# Mutations at the interface of a minibinder with an EndoU nuclease

A proline lies beside a tyrosine on a strand of the EndoU nuclease from Flavobacteriales, the target of this study. Together with neighbouring strands, loops and a helix bearing both basic and aliphatic side chains, it forms the site addressed by an 88-residue helical minibinder. All structures and effects on binding described here come from computation, not experiment.

Target sequence, possibly a single domain of the protein: MFPKNWKLDRIQEEIAYVYENTVAKGIGQLEKKPTDLFNKFIGESSNGFDILVEVDDVGNIMNAYPYLR

Starting binder sequence: MSKIERLKEIADKIAEEDPDKGLFLFAFLYGIMNTNDEEEIKEQLKQAIILFKEDKELVDLLNELLSDDDMSALEIAKKIKKILEEDQ

Predicted complex (target, then binder):
Amino acid sequence: MFPKNWKLDRIQEEIAYVYENTVAKGIGQLEKKPTDLFNKFIGESSNGFDILVEVDDVGNIMNAYPYLR
Amino acid sequence: MSKIERLKEIADKIAEEDPDKGLFLFAFLYGIMNTNDEEEIKEQLKQAIILFKEDKELVDLLNELLSDDDMSALEIAKKIKKILEEDQ
Repeated sequence: MFPKNWKLDRIQEEIAYVYENTVAKGIGQLEKKPTDLFNKFIGESSNGFDILVEVDDVGNIMNAYPYLR
Repeated sequence: MSKIERLKEIADKIAEEDPDKGLFLFAFLYGIMNTNDEEEIKEQLKQAIILFKEDKELVDLLNELLSDDDMSALEIAKKIKKILEEDQ
């Protein structure tokens, strides 16, 4: 892979890290509100900030972004 | 240079000077580029202004993006996606 934007690759690695420690284990799910389109999980990235991962009912990632509690 | 190109340049500079802050900022941009709701994108841009308030150059640019009448928030998100994924 040509690494023109290695920072994007790093973000995707952090998201995968959080996913494997939350969604894949059923850990860190926020209470689902009636208005939520997706299931929301929060986990700590390997870099120490929290990431919220939004997944559909099959577990596909719909979005992910930093979360401040 | 376009506003989005300037954004990438500023984000790269931040990441070079403070890798942890840079990673946080790029994660924030990643969320924006994958958001398909105009008002959610605007809220994320406003939140970035608060979170990165000490980075005046970034704050000024984010405010310029929010006040840009020629570019919708959806267009901003799409352009962010393009520049972050651009390798061609």

In the starting model, the binder's second helix supplies most of the interface, laying Leu23, Phe24, Phe26, Ala27, Phe28 and Tyr30 across a largely nonpolar target surface that includes Ile11, Phe49 and Pro66. Polar contacts reach the target's Lys7, Asn47 and Asn63. Each mutant carries one mutation, made in the best design so far and compared with it.

## Histidine in place of Gly31

The mutant with histidine in place of Gly31 scores far below the starting design. This glycine, in the binder's second helix, makes a backbone hydrogen bond to target Asn63, whereas the mutant cannot be placed reliably on the target. The backbone probably approaches too closely here to leave room for a ring, and glycine stays.

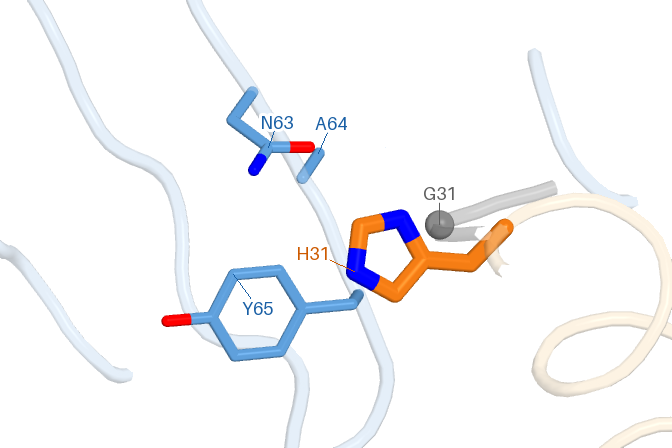
Histidine (orange) in place of binder Gly31 (gray), with target Asn63, Ala64 and Tyr65 (blue). In every panel, a dashed line is a polar contact in that particular model; the discussion ignores those that don't recur across predictions.

## Glutamate in place of Asp12

Glutamate in place of Asp12, in the binder's first helix, is predicted to be neutral. Both acids form a salt bridge with target Lys7, whose flexible side chain can presumably accommodate the extra methylene. Aspartate is retained.

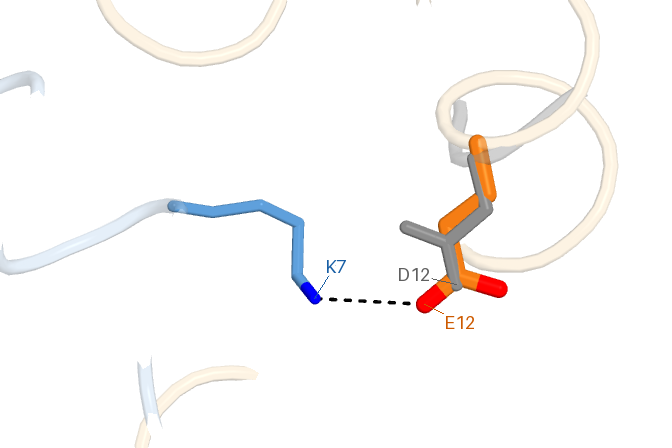
Glutamate in place of binder Asp12, with target Lys7.

## Asparagine in place of Asp20

With asparagine in place of Asp20, the design scores about level with its parent. The amide preserves the hydrogen bond from the binder's second helix to Asn47 in a target loop, suggesting that this contact needs no charge. The mutation is not adopted.

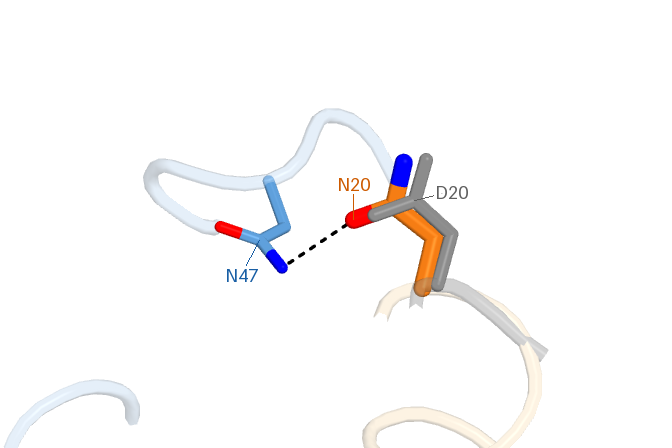
Asparagine in place of binder Asp20, with target Asn47.

## Leucine in place of Asp20

Leucine in place of Asp20 is predicted to impair binding. It rests against target Asn47 but has no side-chain group for hydrogen bonding, and binder Ala27 loses contact with target Phe49. A polar residue seems better suited to this position, and aspartate remains.

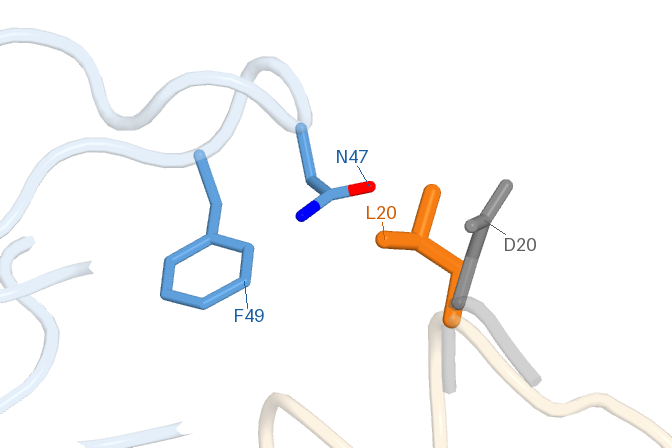
Leucine in place of binder Asp20, with target Asn47 and Phe49.

## Serine in place of Thr35

Serine in place of Thr35 comes out ahead in the prediction. From the loop after the binder's second helix, threonine hydrogen-bonds to target Asn63, which serine only grazes. Binder Asp20 also loses its hydrogen bond to target Asn47, and binder Tyr30 its contact with target Leu8.

In exchange, the binder's third helix engages target Tyr65: Glu40 hydrogen-bonds to it, and both Glu40 and Gln44 lie against it. Removing a methyl group may let the binder settle differently, so that distant gains outweigh the losses. This mutant becomes the best design so far.

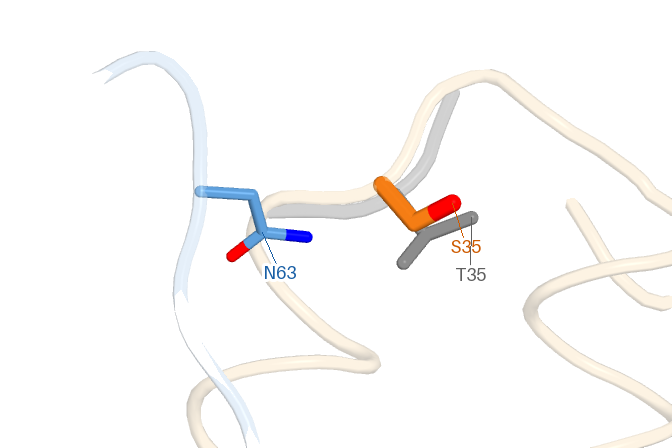
Serine in place of binder Thr35, with target Asn63.

## Serine in place of Gly31

Serine in place of Gly31 is expected to reduce affinity sharply. Glycine's backbone hydrogen bond to target Asn63 gives way to a model with no dependable binding arrangement. Since serine fares as poorly as histidine, even a small side chain appears too much, and the mutation is discarded.

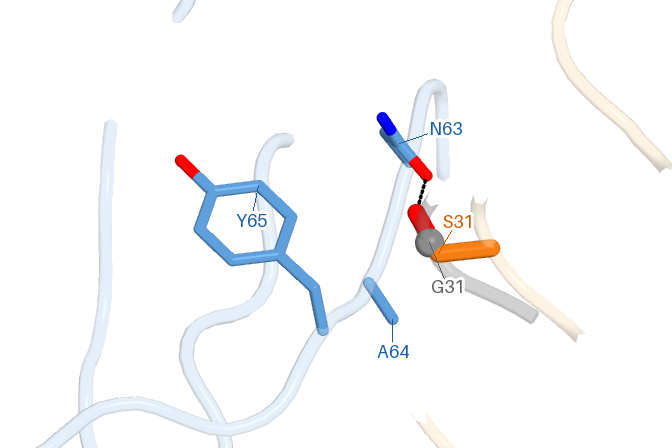
Serine in place of binder Gly31, with target Asn63, Ala64 and Tyr65.

## Glutamine in place of Ser35

Glutamine in place of Ser35 scores below the best design so far. Like serine, it has only marginal contact with target Asn63. Binder Ala27 gains contact with target Ile11, but binder Tyr30 leaves target Gln12. Binder Glu40 loses its hydrogen bond to target Tyr65, although it also escapes the like charge of target Glu54.

With both threonine and glutamine behind serine, this loop position seems to favor a small residue, perhaps through its effect on how the binder sits. Serine is kept.

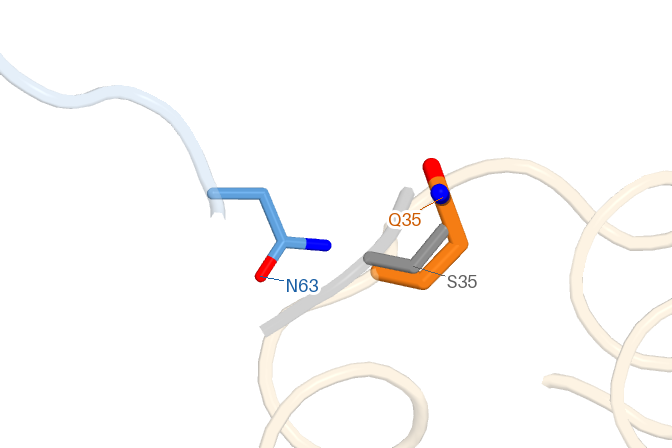
Glutamine in place of binder Ser35, with target Asn63.

## Glutamate in place of Tyr30

Glutamate in place of Tyr30 is predicted to be strongly deleterious. The tyrosine extends from the binder's second helix over Ile11, Gln12 and Ile15 of the target helix; with glutamate, the placement of the binder becomes uncertain. A carboxylate is costly to bury against aliphatic side chains and lacks the ring's broad face, which likely explains the result. Tyrosine stays.

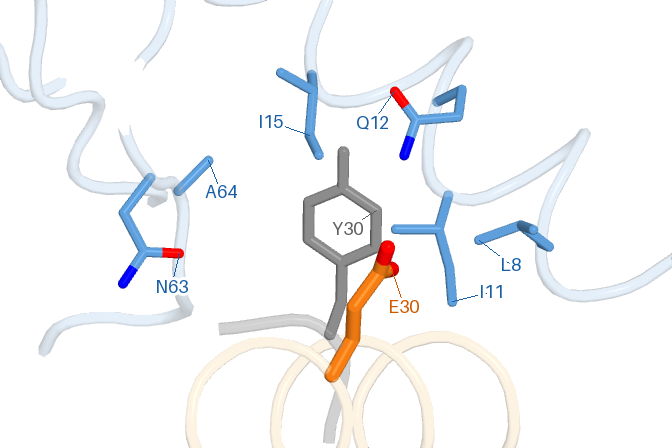
Glutamate in place of binder Tyr30, with target Leu8, Ile11, Gln12, Ile15, Asn63 and Ala64.

## Serine in place of Leu23

The mutant bearing serine in place of Leu23 falls far behind in the prediction. Leucine, in the binder's second helix, fits among target Arg10, Ile11, Asn47 and Phe49, where helix, loop and strand meet. The mutant yields no trustworthy complex, plausibly because a small polar residue leaves this junction unfilled. Leucine is retained.

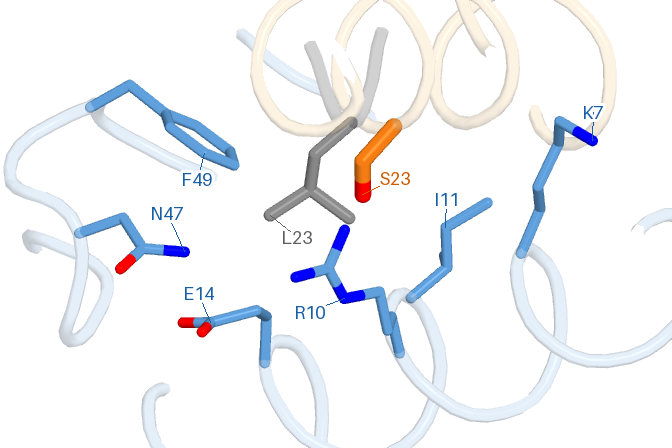
Serine in place of binder Leu23, with target Lys7, Arg10, Ile11, Glu14, Asn47 and Phe49.

## Histidine in place of Phe28

Histidine in place of Phe28 leaves predicted binding essentially unchanged. Either ring, projecting from the binder's second helix, lies against target Pro66, consistent with the general tendency of aromatic rings to stack on proline. Binder Glu40 loses its hydrogen bond and packing with target Tyr65 at no evident net cost, so that pairing may be dispensable. Phenylalanine is carried forward.

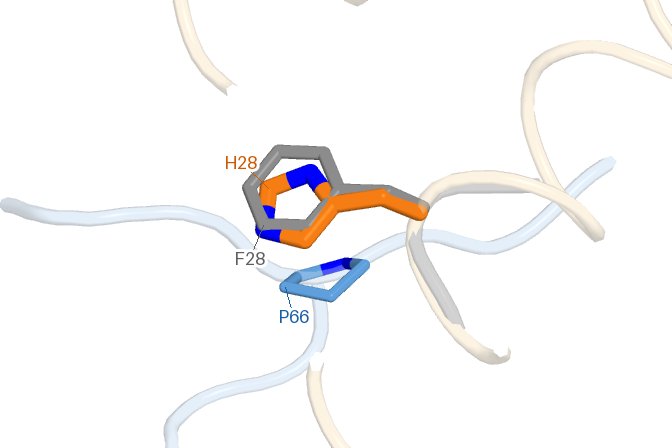
Histidine in place of binder Phe28, with target Pro66.

## Arginine in place of Phe26

Arginine in place of Phe26 is predicted to impair binding severely. The phenylalanine, also in the binder's second helix, lies along target Lys7, and the mutant has no well-defined position on the target. An aromatic ring can shelter the hydrocarbon stem of lysine, whereas arginine would probably repel its charge. The mutation is dropped.

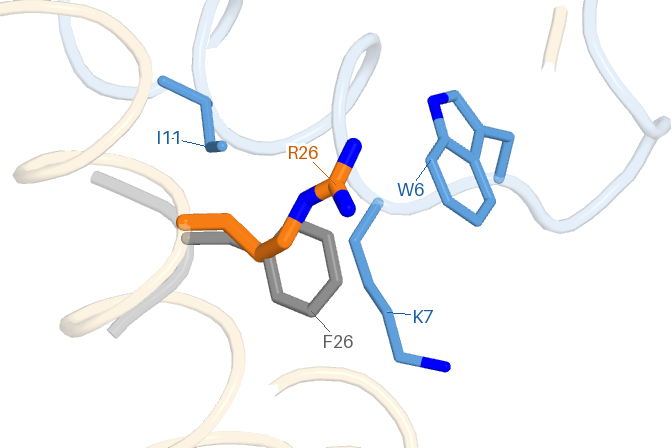
Arginine in place of binder Phe26, with target Trp6, Lys7 and Ile11.

## Asparagine in place of Asp12

Asparagine in place of Asp12 is expected to reduce affinity. The salt bridge to target Lys7 dwindles to a glancing contact. Because asparagine keeps the size of aspartate, while the longer glutamate is tolerated, the missing charge is the likely cause. Aspartate stays.

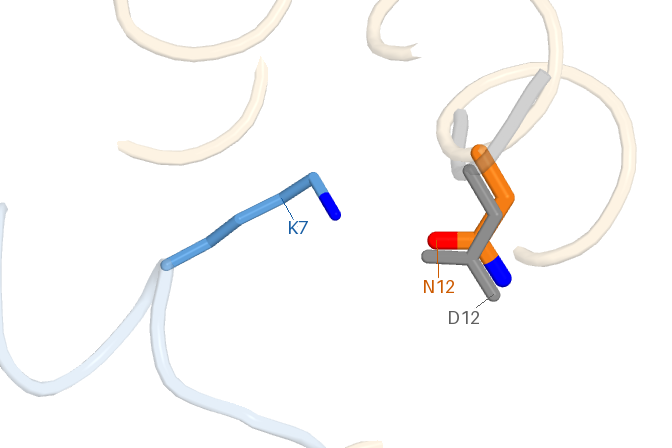
Asparagine in place of binder Asp12, with target Lys7.

## Phenylalanine in place of Leu23

Phenylalanine in place of Leu23 comes out behind in the prediction. The ring keeps leucine's contacts with target Arg10, Ile11 and Phe49 but exchanges target Asn47 for Glu14. Elsewhere, binder Ala27 parts from target Phe49, and binder Leu84 from target Leu8.

The larger side chain may prop the surfaces apart. Its penalty is milder than that of serine, suggesting that nonpolar bulk matters most and shape refines the fit. Leucine remains.

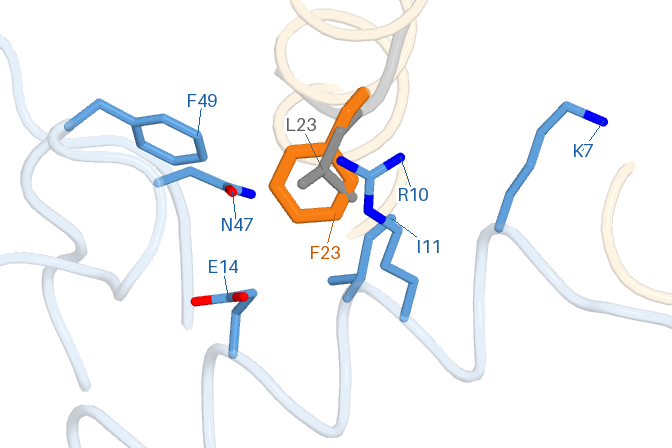
Phenylalanine in place of binder Leu23, with target Lys7, Arg10, Ile11, Glu14, Asn47 and Phe49.

## Leucine in place of Asp12

With leucine in place of Asp12, the design scores below its parent. The salt bridge to target Lys7 disappears, and leucine finds no lasting partner on the target. Nonpolar surface apparently cannot replace the charge, so aspartate is again retained.

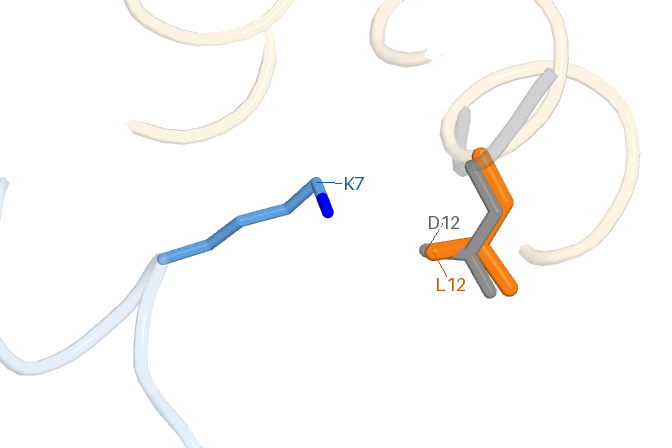
Leucine in place of binder Asp12, with target Lys7.

## Isoleucine in place of Leu51

Isoleucine in place of Leu51 is predicted to improve binding. Both isomers reach from the binder's third helix to Leu68, in a loop near the end of the target sequence. Branching closer to the backbone may give a snugger fit, but the unchanged contacts do not explain the gain. The mutant, carrying Ser35 and Ile51, is now the best design so far.

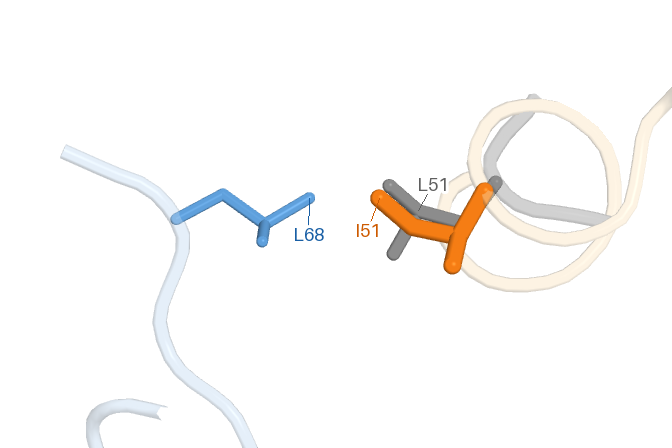
Isoleucine in place of binder Leu51, with target Leu68.

## Arginine in place of Met33

Arginine in place of Met33 scores far below the best design so far. Methionine, in the binder's second helix, nestles against target Leu8, which arginine scarcely reaches. Binder Tyr30 shifts from target Gln12 and Ile15 onto Leu8, binder Ala27 picks up target Ile11, and the salt bridge between binder Asp12 and target Lys7 breaks.

A charged group beside this nonpolar patch seems to unsettle the fit along the target helix. Methionine is kept.

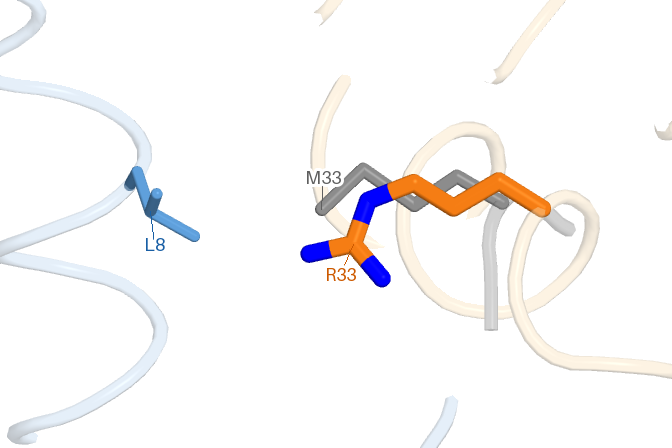
Arginine in place of binder Met33, with target Leu8.

## Serine in place of Gly31, alongside Ile51

Serine in place of Gly31, now in the design containing Ile51, is predicted to be strongly deleterious. As before, glycine offers a backbone hydrogen bond to target Asn63, and the serine mutant cannot be docked with any certainty. The apparent lack of space persists in this background, and glycine stays.

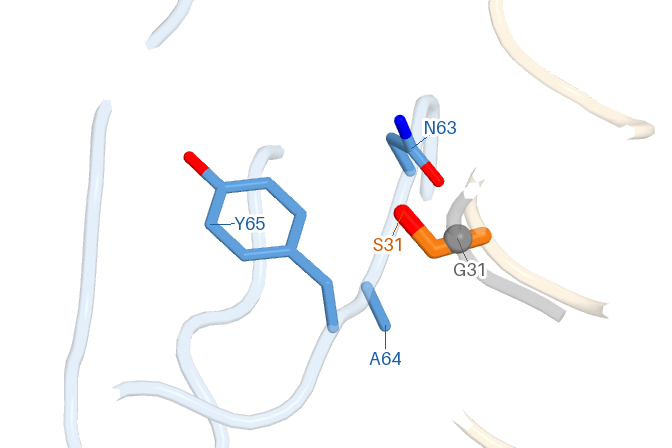
Serine in place of binder Gly31, with target Asn63, Ala64 and Tyr65.

## Asparagine in place of Gln47

Asparagine in place of the binder's Gln47 is expected to enhance affinity. Both amides sit one helical turn from binder Ile51 and touch target Leu68. The shorter side chain may fit more easily or lose less freedom on binding, although the contacts themselves reveal no reason. The mutation is adopted.

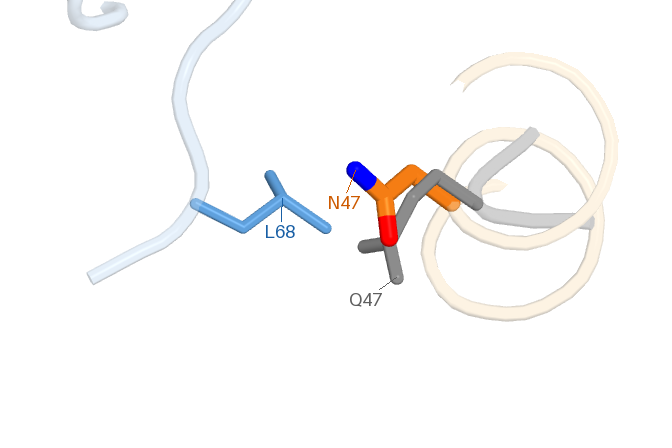
Asparagine in place of binder Gln47, with target Leu68.

## The resulting design

The best design overall combines serine in place of Thr35, asparagine in place of Gln47 and isoleucine in place of Leu51. It scores far above the starting design, and its interface is modelled with confidence.

Final binder sequence: MSKIERLKEIADKIAEEDPDKGLFLFAFLYGIMNSNDEEEIKEQLKNAIIIFKEDKELVDLLNELLSDDDMSALEIAKKIKKILEEDQ

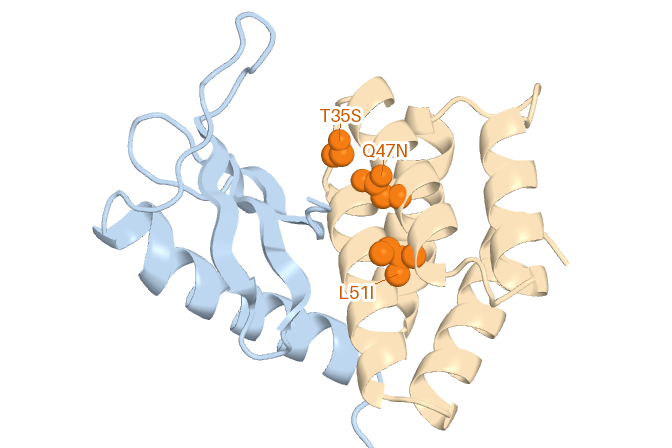
The final complex, with the target in pale blue, the binder in pale orange and the side chains that differ from the start as orange spheres.

## What the target wants from a binder

The predictions favor a binder whose second helix presents a closely fitted, mostly nonpolar face. Leu23 fills the junction at target Arg10, Ile11 and Asn47, Phe26 flanks target Lys7, Tyr30 covers target Ile11, Gln12 and Ile15, and Met33 meets target Leu8. Position 31 calls for glycine beside target Asn63, while position 28 accepts phenylalanine or histidine against target Pro66. Binder Phe24 and Ala27 contact target Phe49 and Pro66, though neither is varied here.

Around this core, the models prefer an acid at binder position 12 to pair with target Lys7, a polar residue at 20 and a small serine at 35. Asparagine at 47 and isoleucine at 51 suit target Leu68. Binder Glu40 and Gln44 at target Tyr65, and binder Leu84 at target Asn5 and Leu8, complete the interface without being tested directly.

The changes to avoid, on these predictions, are a side chain at 31, charge at 26, 30 or 33, a much smaller or bulkier residue at 23, and loss of the acid at 12. All the predicted gains come from conservative mutations outside the central helix.